A lone aspartate on a β-strand stands out among the helix and loop residues of this binding site. It belongs to a RimJ/RimL family N-acetyltransferase from Paenibacillus, the target of a 68-residue minibinder. Every structure and outcome here is computed, and none is measured.

Target sequence: MPRLYGNRIMLREYQTEDYACMREWVNEPEIVDCLSDVFLYPQTAHDTRKFLDAVIERENEDHRGFVIADLETSVYMGQIDLFSFDWRSRVAEMGMVIGNPALHGLGFGSEAIRLLQQFAFNQLNLNRLELKVHADNAKAIRCYINCGFQEEGRLRDRHFANGKYNDLILMSILKREYDAREGSSV

Starting binder: SRVERFRAEMDEILDAARRDPSQENRAAQFSDILRYLLEIEKLDLSDDEREELREIALEAMDALRAIA

This is the structural model for those sequences.
């Protein structure tokens, strides 16, 4: 899978050296509380190593991921993934984490999403890209809207975290909507 | 002060990158800035001091990009 180059970041393959940067956030509540139940328990060094080895070896056909890295230095800043592929319907789900809260709100996530959309629609020939986001995550929702995603539904009490239920917002973008935003390709 | 010492630390990171602008060294310096940013979030600081330290670190991160 080719690397994808933006203005300030690139999307690249996972590397063994990413381990140290990943360890910095996998147990940080501010980052992980909105993420999957994998982070419900403290992540051990073994858990992080096992995940990294699995994605480097591409053990799961239903999951393909990129590291969000600084364009100039290649340093890990986060990750953005595609999963739950349905190739007949040409659909996938995406997820993203930027592992340092100080980097949130600076446009890195939007840049990563636009690069992923380019890959998903123009290389994988997907027709639909979808995601789920916590309803109270206004910053992420605004980011996805700015990248052309549209809200399709609200999944009530879909995720339990920190002693309470949270709604998940289902959002999506279609290839024809992506094409219209990028201007027509010839 | 803590702010002055932190600014000096960021200046040293940039000076180190200017002395050796190899990708390996720039990556090490960039990683150090990211670690400082995480530490700032954990320290028991006033909101004003935290924001000031954060801005200094982000400025250093942007300046490091220009050293390529």
């Amino acid at each position: 899978m080719p690397r994808l180059y933006g203005n300030r970041i690139m999307l690249r393959e996972y590397q063994t050296e990413d381990y140290a940067c990943m360890r910095e956030w996998v147990n940080e509540p501010e980052i992980v509380d909105c993420l999957s139940d994998v982070f419900l328990y403290p992540q051990t060094a073994h858990d992080t190593r096992k995940f990294l080895d699995a994605v480097i070896e591409r053990e799961n056909e239903d999951h393909r991921g990129f590291v969000i890295a600084d364009l100039e230095t290649s340093v890990y800043m986060g990750q953005i993934d595609l999963f739950s592929f349905d190739w007949r319907s040409r659909v996938a789900e995406m997820g993203m984490v930027i592992g340092n809260p100080a980097l949130h709100g600076l446009g890195f996530g939007s840049e990563a999403i636009r690069l992923l959309q380019q890959f998903a629609f123009n290389q994988l020939n997907l027709n639909r890209l979808e995601l789920k986001v916590h309803a109270d995550n206004a910053k992420a929702i605004r980011c996805y809207i700015n990248c052309g995603f549209q809200e399709e539904g609200r999944l009530r009490d879909r995720h339990f975290a920190n002693g309470k239920y949270n709604d998940l917002i289902l959002m999506s973008i279609l290839k024809r909507e992506y094409d219209a935003r990028e201007g027509s390709s010839v | 002060s803590r702010v002055e010492r932190f600014r000096a630390e960021m200046d040293e990171i940039l000076d180190a990158a200017r002395r050796d602008p190899s990708q390996e060294n720039r990556a090490a310096q960039f990683s150090d800035i990211l670690r400082y940013l995480l530490e700032i979030e954990k320290l028991d600081l006033s909101d004003d001091e935290r924001e000031e330290l954060r801005e200094i670190a982000l400025e250093a991160m942007d300046a490091l990009r220009a050293i390529a």

Each candidate adds mutations to the template, the best binder so far, and is compared with it.

## Candidate 1

Predicted binding with Leu34→His + Lys42→Asn + Met61→His + Ala68→Gly worsens sharply. In the template, Leu34 on helix 2 and Met61 on helix 3 lean on target Leu103, while Lys42 forms a salt bridge with target Glu28. Polar histidines and a lost charge plausibly undermine these contacts, but the candidate has no reliable pose.

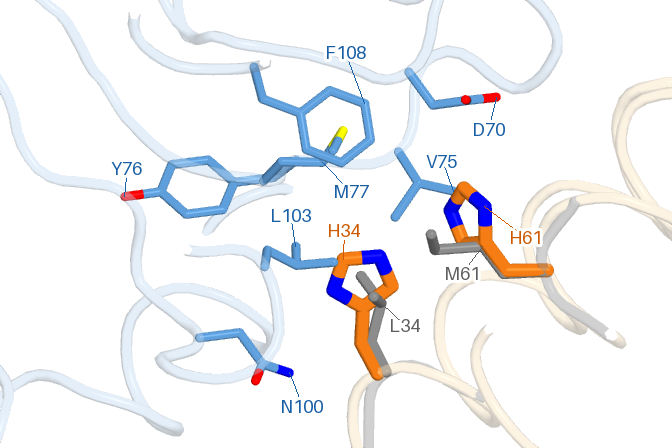
Leu34→His and Met61→His overlaid on the template's pose near target Asn100 and Leu103, with old side chains gray, new ones orange and target residues blue. Each close-up shows one of several predicted models, with close polar atoms joined by dashes; the text counts only contacts that most of the models share.

## Candidate 2

Against the template, Ala27→His + Ser31→Leu + Leu58→Trp ranks far lower for predicted binding. Ala27 and Ser31 originally graze target Val75, and Leu58 rests on target Leu106. All three side chains grow, so crowding is possible, though no dependable pose emerges to show it.

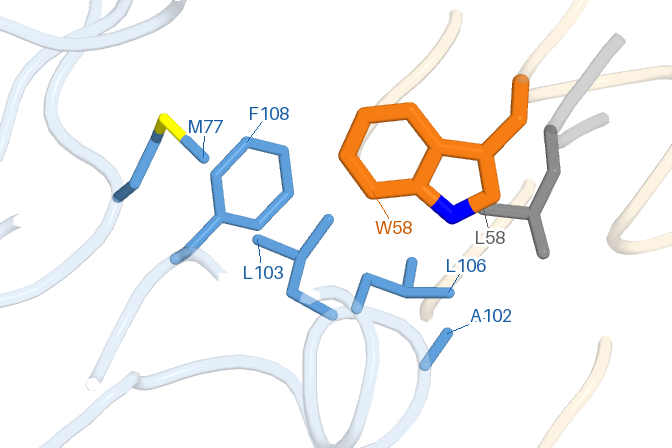
Leu58→Trp beside target Ala102, Leu103 and Leu106.

## Candidate 3

Introduced into the template, Leu43→Ala produces no net change in predicted binding. This loop position has no lasting target contact in either form. Elsewhere, binder Arg65 gains contact with target Glu72, and binder Met61 loses target Leu103. The template stays.

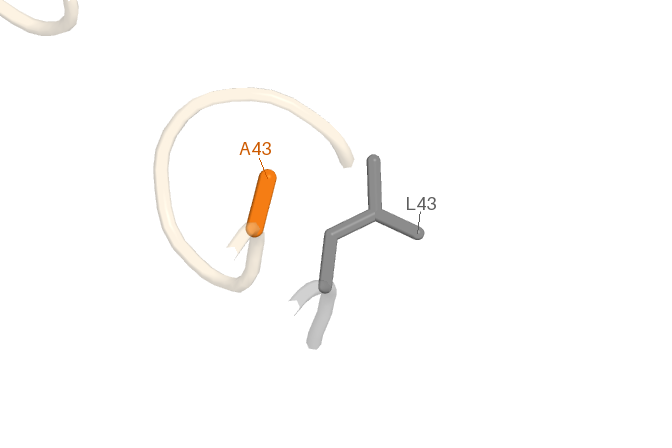
Leu43→Ala, with no target residue close enough to draw.

## Candidate 4

Modelled binding with Gln23→Asn + Phe30→Arg + Leu37→Met + Arg65→Glu drops steeply, leaving no trustworthy pose. The template's Phe30 lies across target Asp70, Thr73 and Val75, and its Arg65 pairs with Asp70, the strand aspartate. Losing the ring and facing one acid with another are both plausible causes.

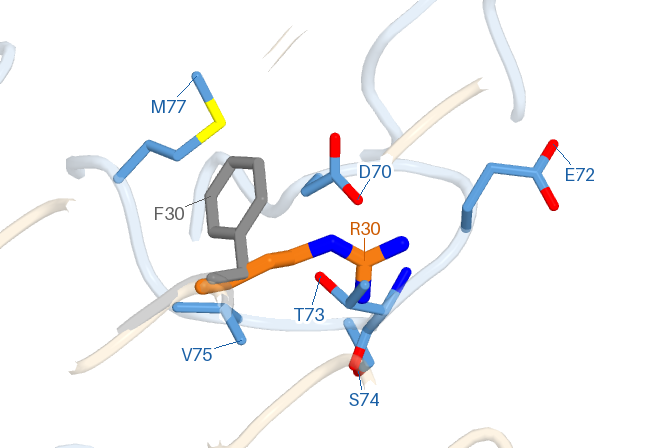
Phe30→Arg overlaid on the template's pose near target Asp70, Thr73 and Val75.

## Candidate 5

Compared with the template, Gln23→Arg + Phe30→Gln + Arg54→Phe + Arg65→Tyr ranks much lower for predicted binding, and its placement is uncertain. The Phe30 ring and Arg65 charge disappear again. Phenylalanine also cannot reproduce Arg54's hydrogen bond to the backbone of target Ala102. The individual costs remain unknown.

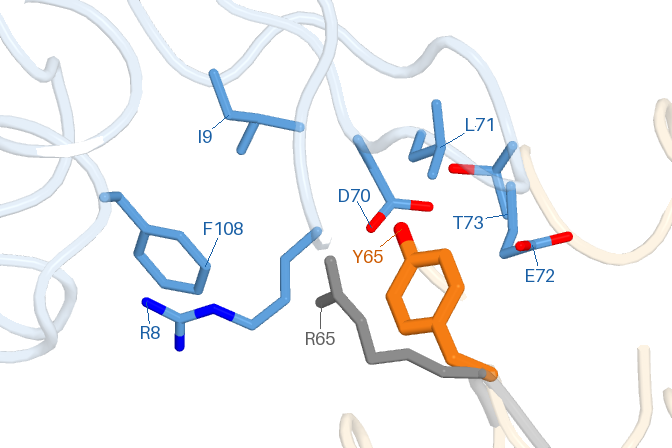
Arg65→Tyr overlaid on the template's pose near target Arg8, Asp70 and Glu72.

## Candidate 6

Leu38→Val + Glu41→Met + Ala68→Glu leaves computed binding about level. On helix 2, the shorter Val38 withdraws from target Glu24 and Asn100. Met41 removes a like-charge pairing with target Glu30 and settles on target Pro101 and Ala102, while position 68 stays off the interface. Gains and losses may cancel, and the template stays.

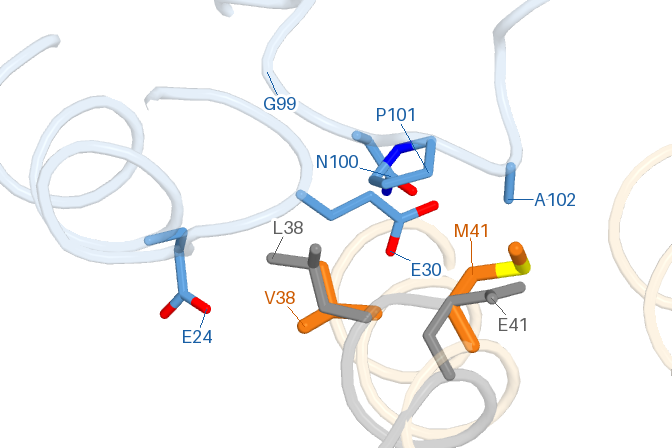
Leu38→Val and Glu41→Met near target Glu24, Glu30, Asn100, Pro101 and Ala102.

## Candidate 7

Predicted binding with Ser31→Arg + Asp32→Ala + Met61→Leu improves. Where serine only brushes target Val75, Arg31 lies against both Val75 and Cys21, a reminder that arginine's long side chain offers packing surface as well as charge. Position 32 makes no steady contact, Leu61 only skims target Leu103, and binder Arg54 loses its hydrogen bond. Arg31 is the likeliest contributor, though it is not tested alone. All three mutations enter the template.

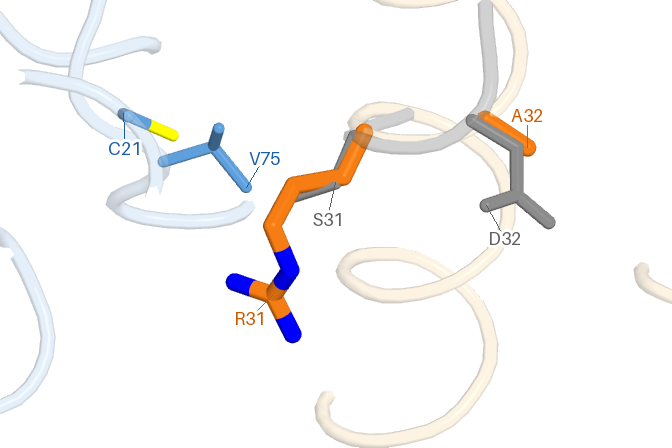
Ser31→Arg and Asp32→Ala, with target Cys21 and Val75.

## Candidate 8

Against the updated template, Leu38→Ala + Leu43→Ala + Leu58→Phe + Ala63→Val ranks higher for predicted binding. Leu58 reaches target Leu106, whereas the broader Phe58 covers Leu103 too, a natural match of ring to hydrophobic patch. Ala38 gives up most of leucine's contact with target Glu24 and Asn100, and positions 43 and 63 stay clear of the target.

Meanwhile, binder Glu41 trades its proximity to target Glu30 for packing on Ala102, and binder Arg54 regains its hydrogen bond. The credit cannot be divided, and all four mutations carry forward.

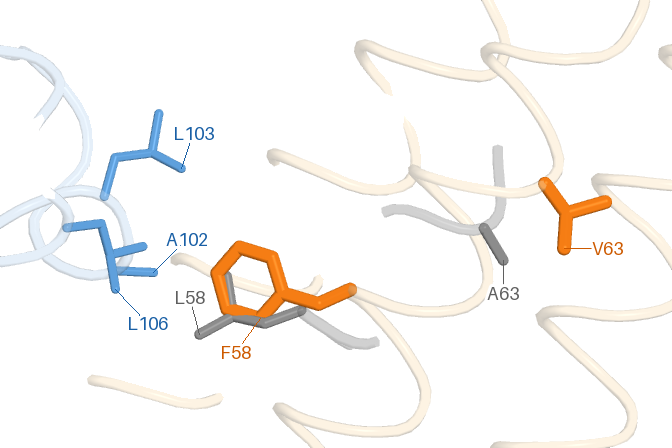
Leu58→Phe and Ala63→Val, with target Ala102, Leu103 and Leu106.

## Candidate 9

Introduced into the template, Leu34→Met + Ala38→Thr + Arg65→His produces a loss in predicted binding. Met34 keeps both the backbone hydrogen bond to target Asn100 and the packing on Leu103, and Thr38 adds a hydrogen bond to Asn100. His65, however, replaces the salt bridge to target Asp70 with a hydrogen bond. Histidine is mostly neutral, so it may suit this acidic spot less well. Binder Glu41 also slips off target Pro101.

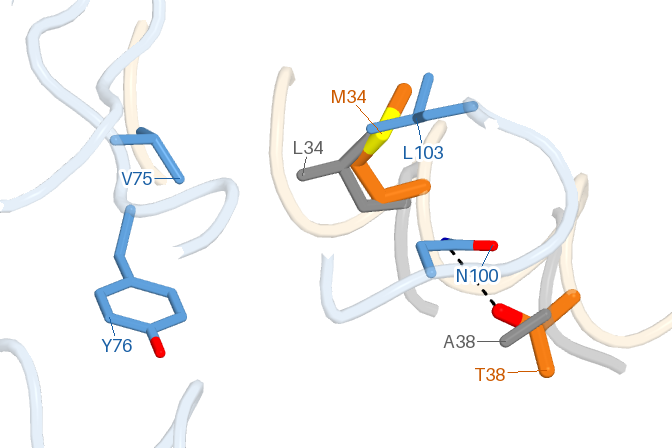
Leu34→Met and Ala38→Thr near target Val75, Asn100 and Leu103.

## Candidate 10

Computed binding with Arg54→Gly + Phe58→Leu + Arg65→Lys worsens greatly. Lys65 forms salt bridges with both target Asp70 and Glu72, but Gly54 loses the hydrogen bond to target Ala102, and Leu58 scarcely reaches target Leu103 and Leu106. Binder Glu41 also leaves Ala102 and approaches target Glu30 again. The looser packing may outweigh the extra ion pair.

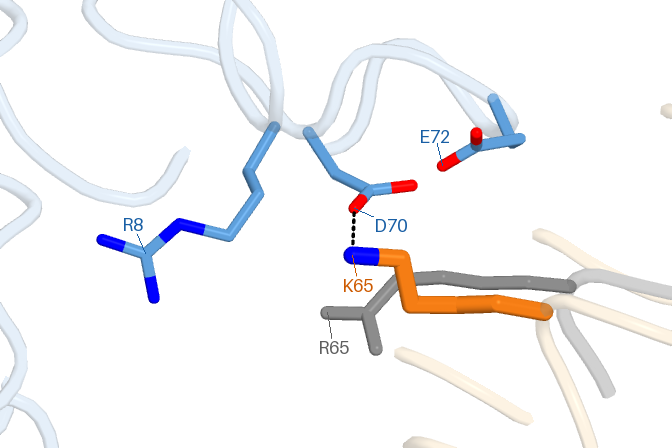
Arg65→Lys beside target Arg8, Asp70 and Glu72.

## Candidate 11

Relative to the template, Leu34→Asn ranks far lower for predicted binding, with no credible pose. Here the cause is a single mutation. Asparagine could in principle keep the backbone hydrogen bond to target Asn100, so the likely problem is a polar amide replacing the hydrophobic partner of target Leu103. This fits the lost pose with His34 and the retained contacts with Met34.

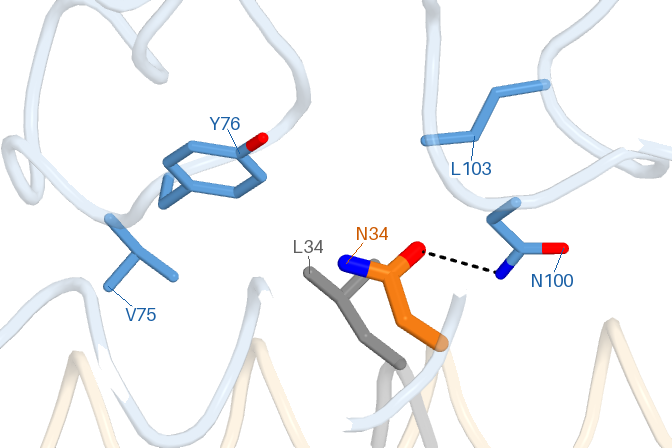
Leu34→Asn near target Val75, Tyr76, Asn100 and Leu103.

## Candidate 12

Ala57→Gly produces a gain in predicted binding. Neither residue at this helix 3 position has a steady target contact, and binder Leu37 and Arg54 actually lose their packing and hydrogen bond, respectively, with target Ala102. The contacts do not explain the gain. Gly57 joins the template.

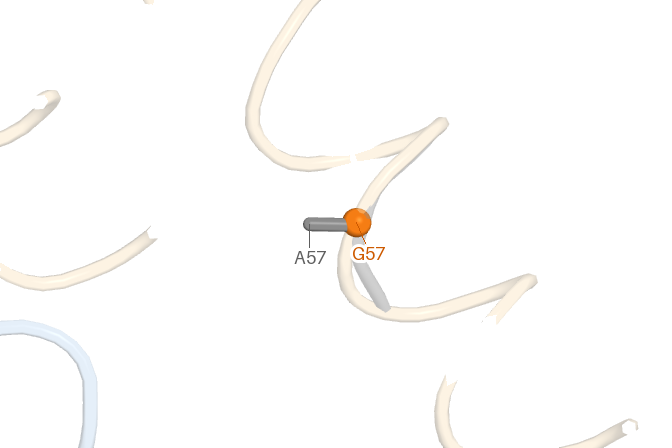
Ala57→Gly, with no target residue within drawing range.

## Candidate 13

Modelled binding with Arg35→Gly + Leu37→Met + Glu41→Ile falls heavily. Met37 makes fuller contact with target Ala102, Ile41 keeps the packing on Pro101 and Ala102, and binder Arg54 gains backbone hydrogen bonds to the target. However, Gly35 abandons target Glu24, and binder Phe58 loses target Leu103. These losses may dominate, and glycine may also loosen helix 2.

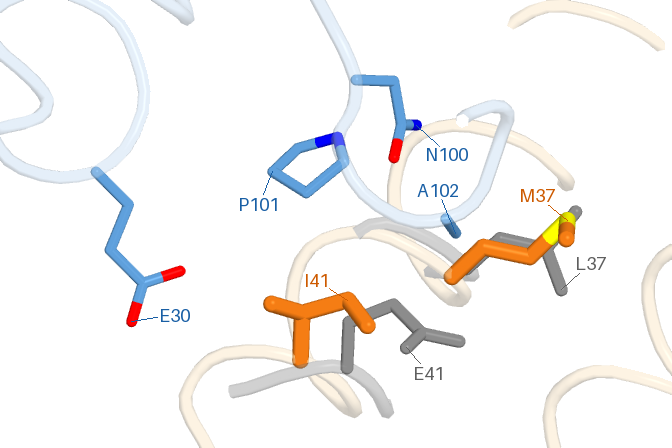
Leu37→Met and Glu41→Ile near target Glu30, Pro101 and Ala102.

## Candidate 14

Against the template, Glu55→Asp ranks about equally for predicted binding. The mutation shortens a helix 3 side chain while preserving its charge, and neither form engages the target. The template stays.

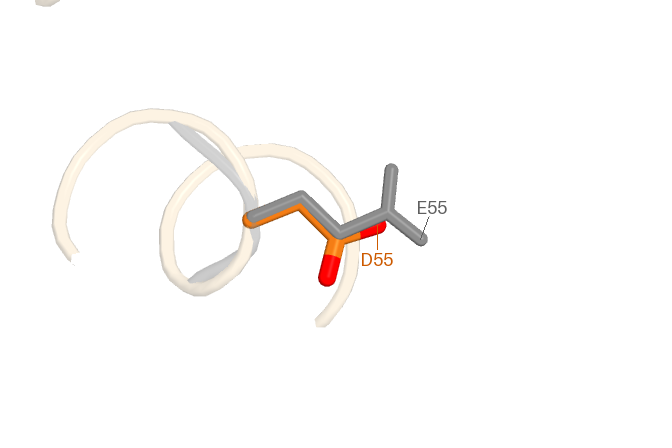
Glu55→Asp, with no target residue near enough to show.

## Candidate 15

Introduced into the template, Ile40→Val produces a large loss in predicted binding. Neither side chain at this helix 2 position contacts the target steadily, so the interface offers no explanation. The missing carbon might disturb the binder's own packing.

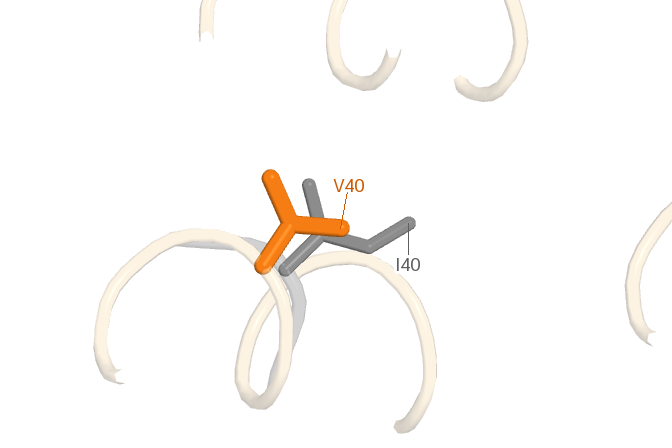
Ile40→Val, with no target residue in range.

## What the target wants

The best design is candidate 12, which carries Ser31→Arg + Asp32→Ala + Leu38→Ala + Leu43→Ala + Ala57→Gly + Leu58→Phe + Met61→Leu + Ala63→Val. Its predicted binding is far better than the starting binder's, and its interface is modelled with confidence.

Final binder: SRVERFRAEMDEILDAARRDPSQENRAAQFRAILRYLAEIEKADLSDDEREELREIGFEALDVLRAIA

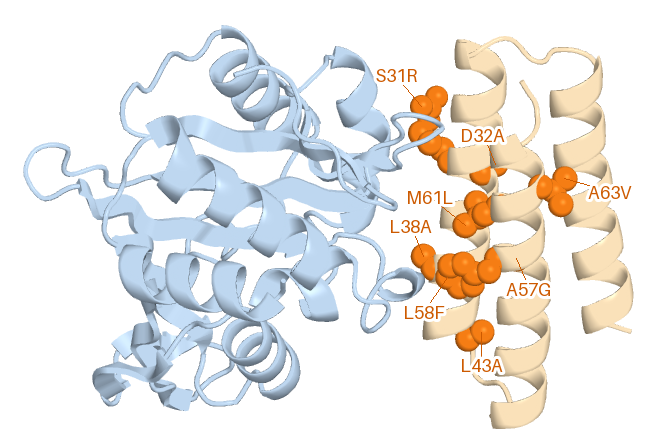
The final complex, with the target pale blue, the binder pale orange and side chains that differ from the start as orange spheres.

The predictions favor hydrophobic cover for target Leu103 and Leu106, supplied by binder Leu34 and Phe58. Leu34, whose backbone also bonds to target Asn100, has the most direct support. Preferences at the other contact positions are inferred from combined mutations.

Around target Val75, the favored design keeps an aromatic ring at position 30 and a long arginine at 31, which also reaches target Cys21. Its positive side chains face target acids: Arg65 pairs with Asp70, Lys42 pairs with Glu28, and Arg35 rests on Glu24. Binder Glu41 lies against target Pro101 and Ala102.

The predictions argue against a polar residue at 34 and, more tentatively, against losing the ring at 30 or 58, the charge at 65 or the side chain at 35. They also favor keeping Ile40 and Gly57, although neither has a steady contact with the target.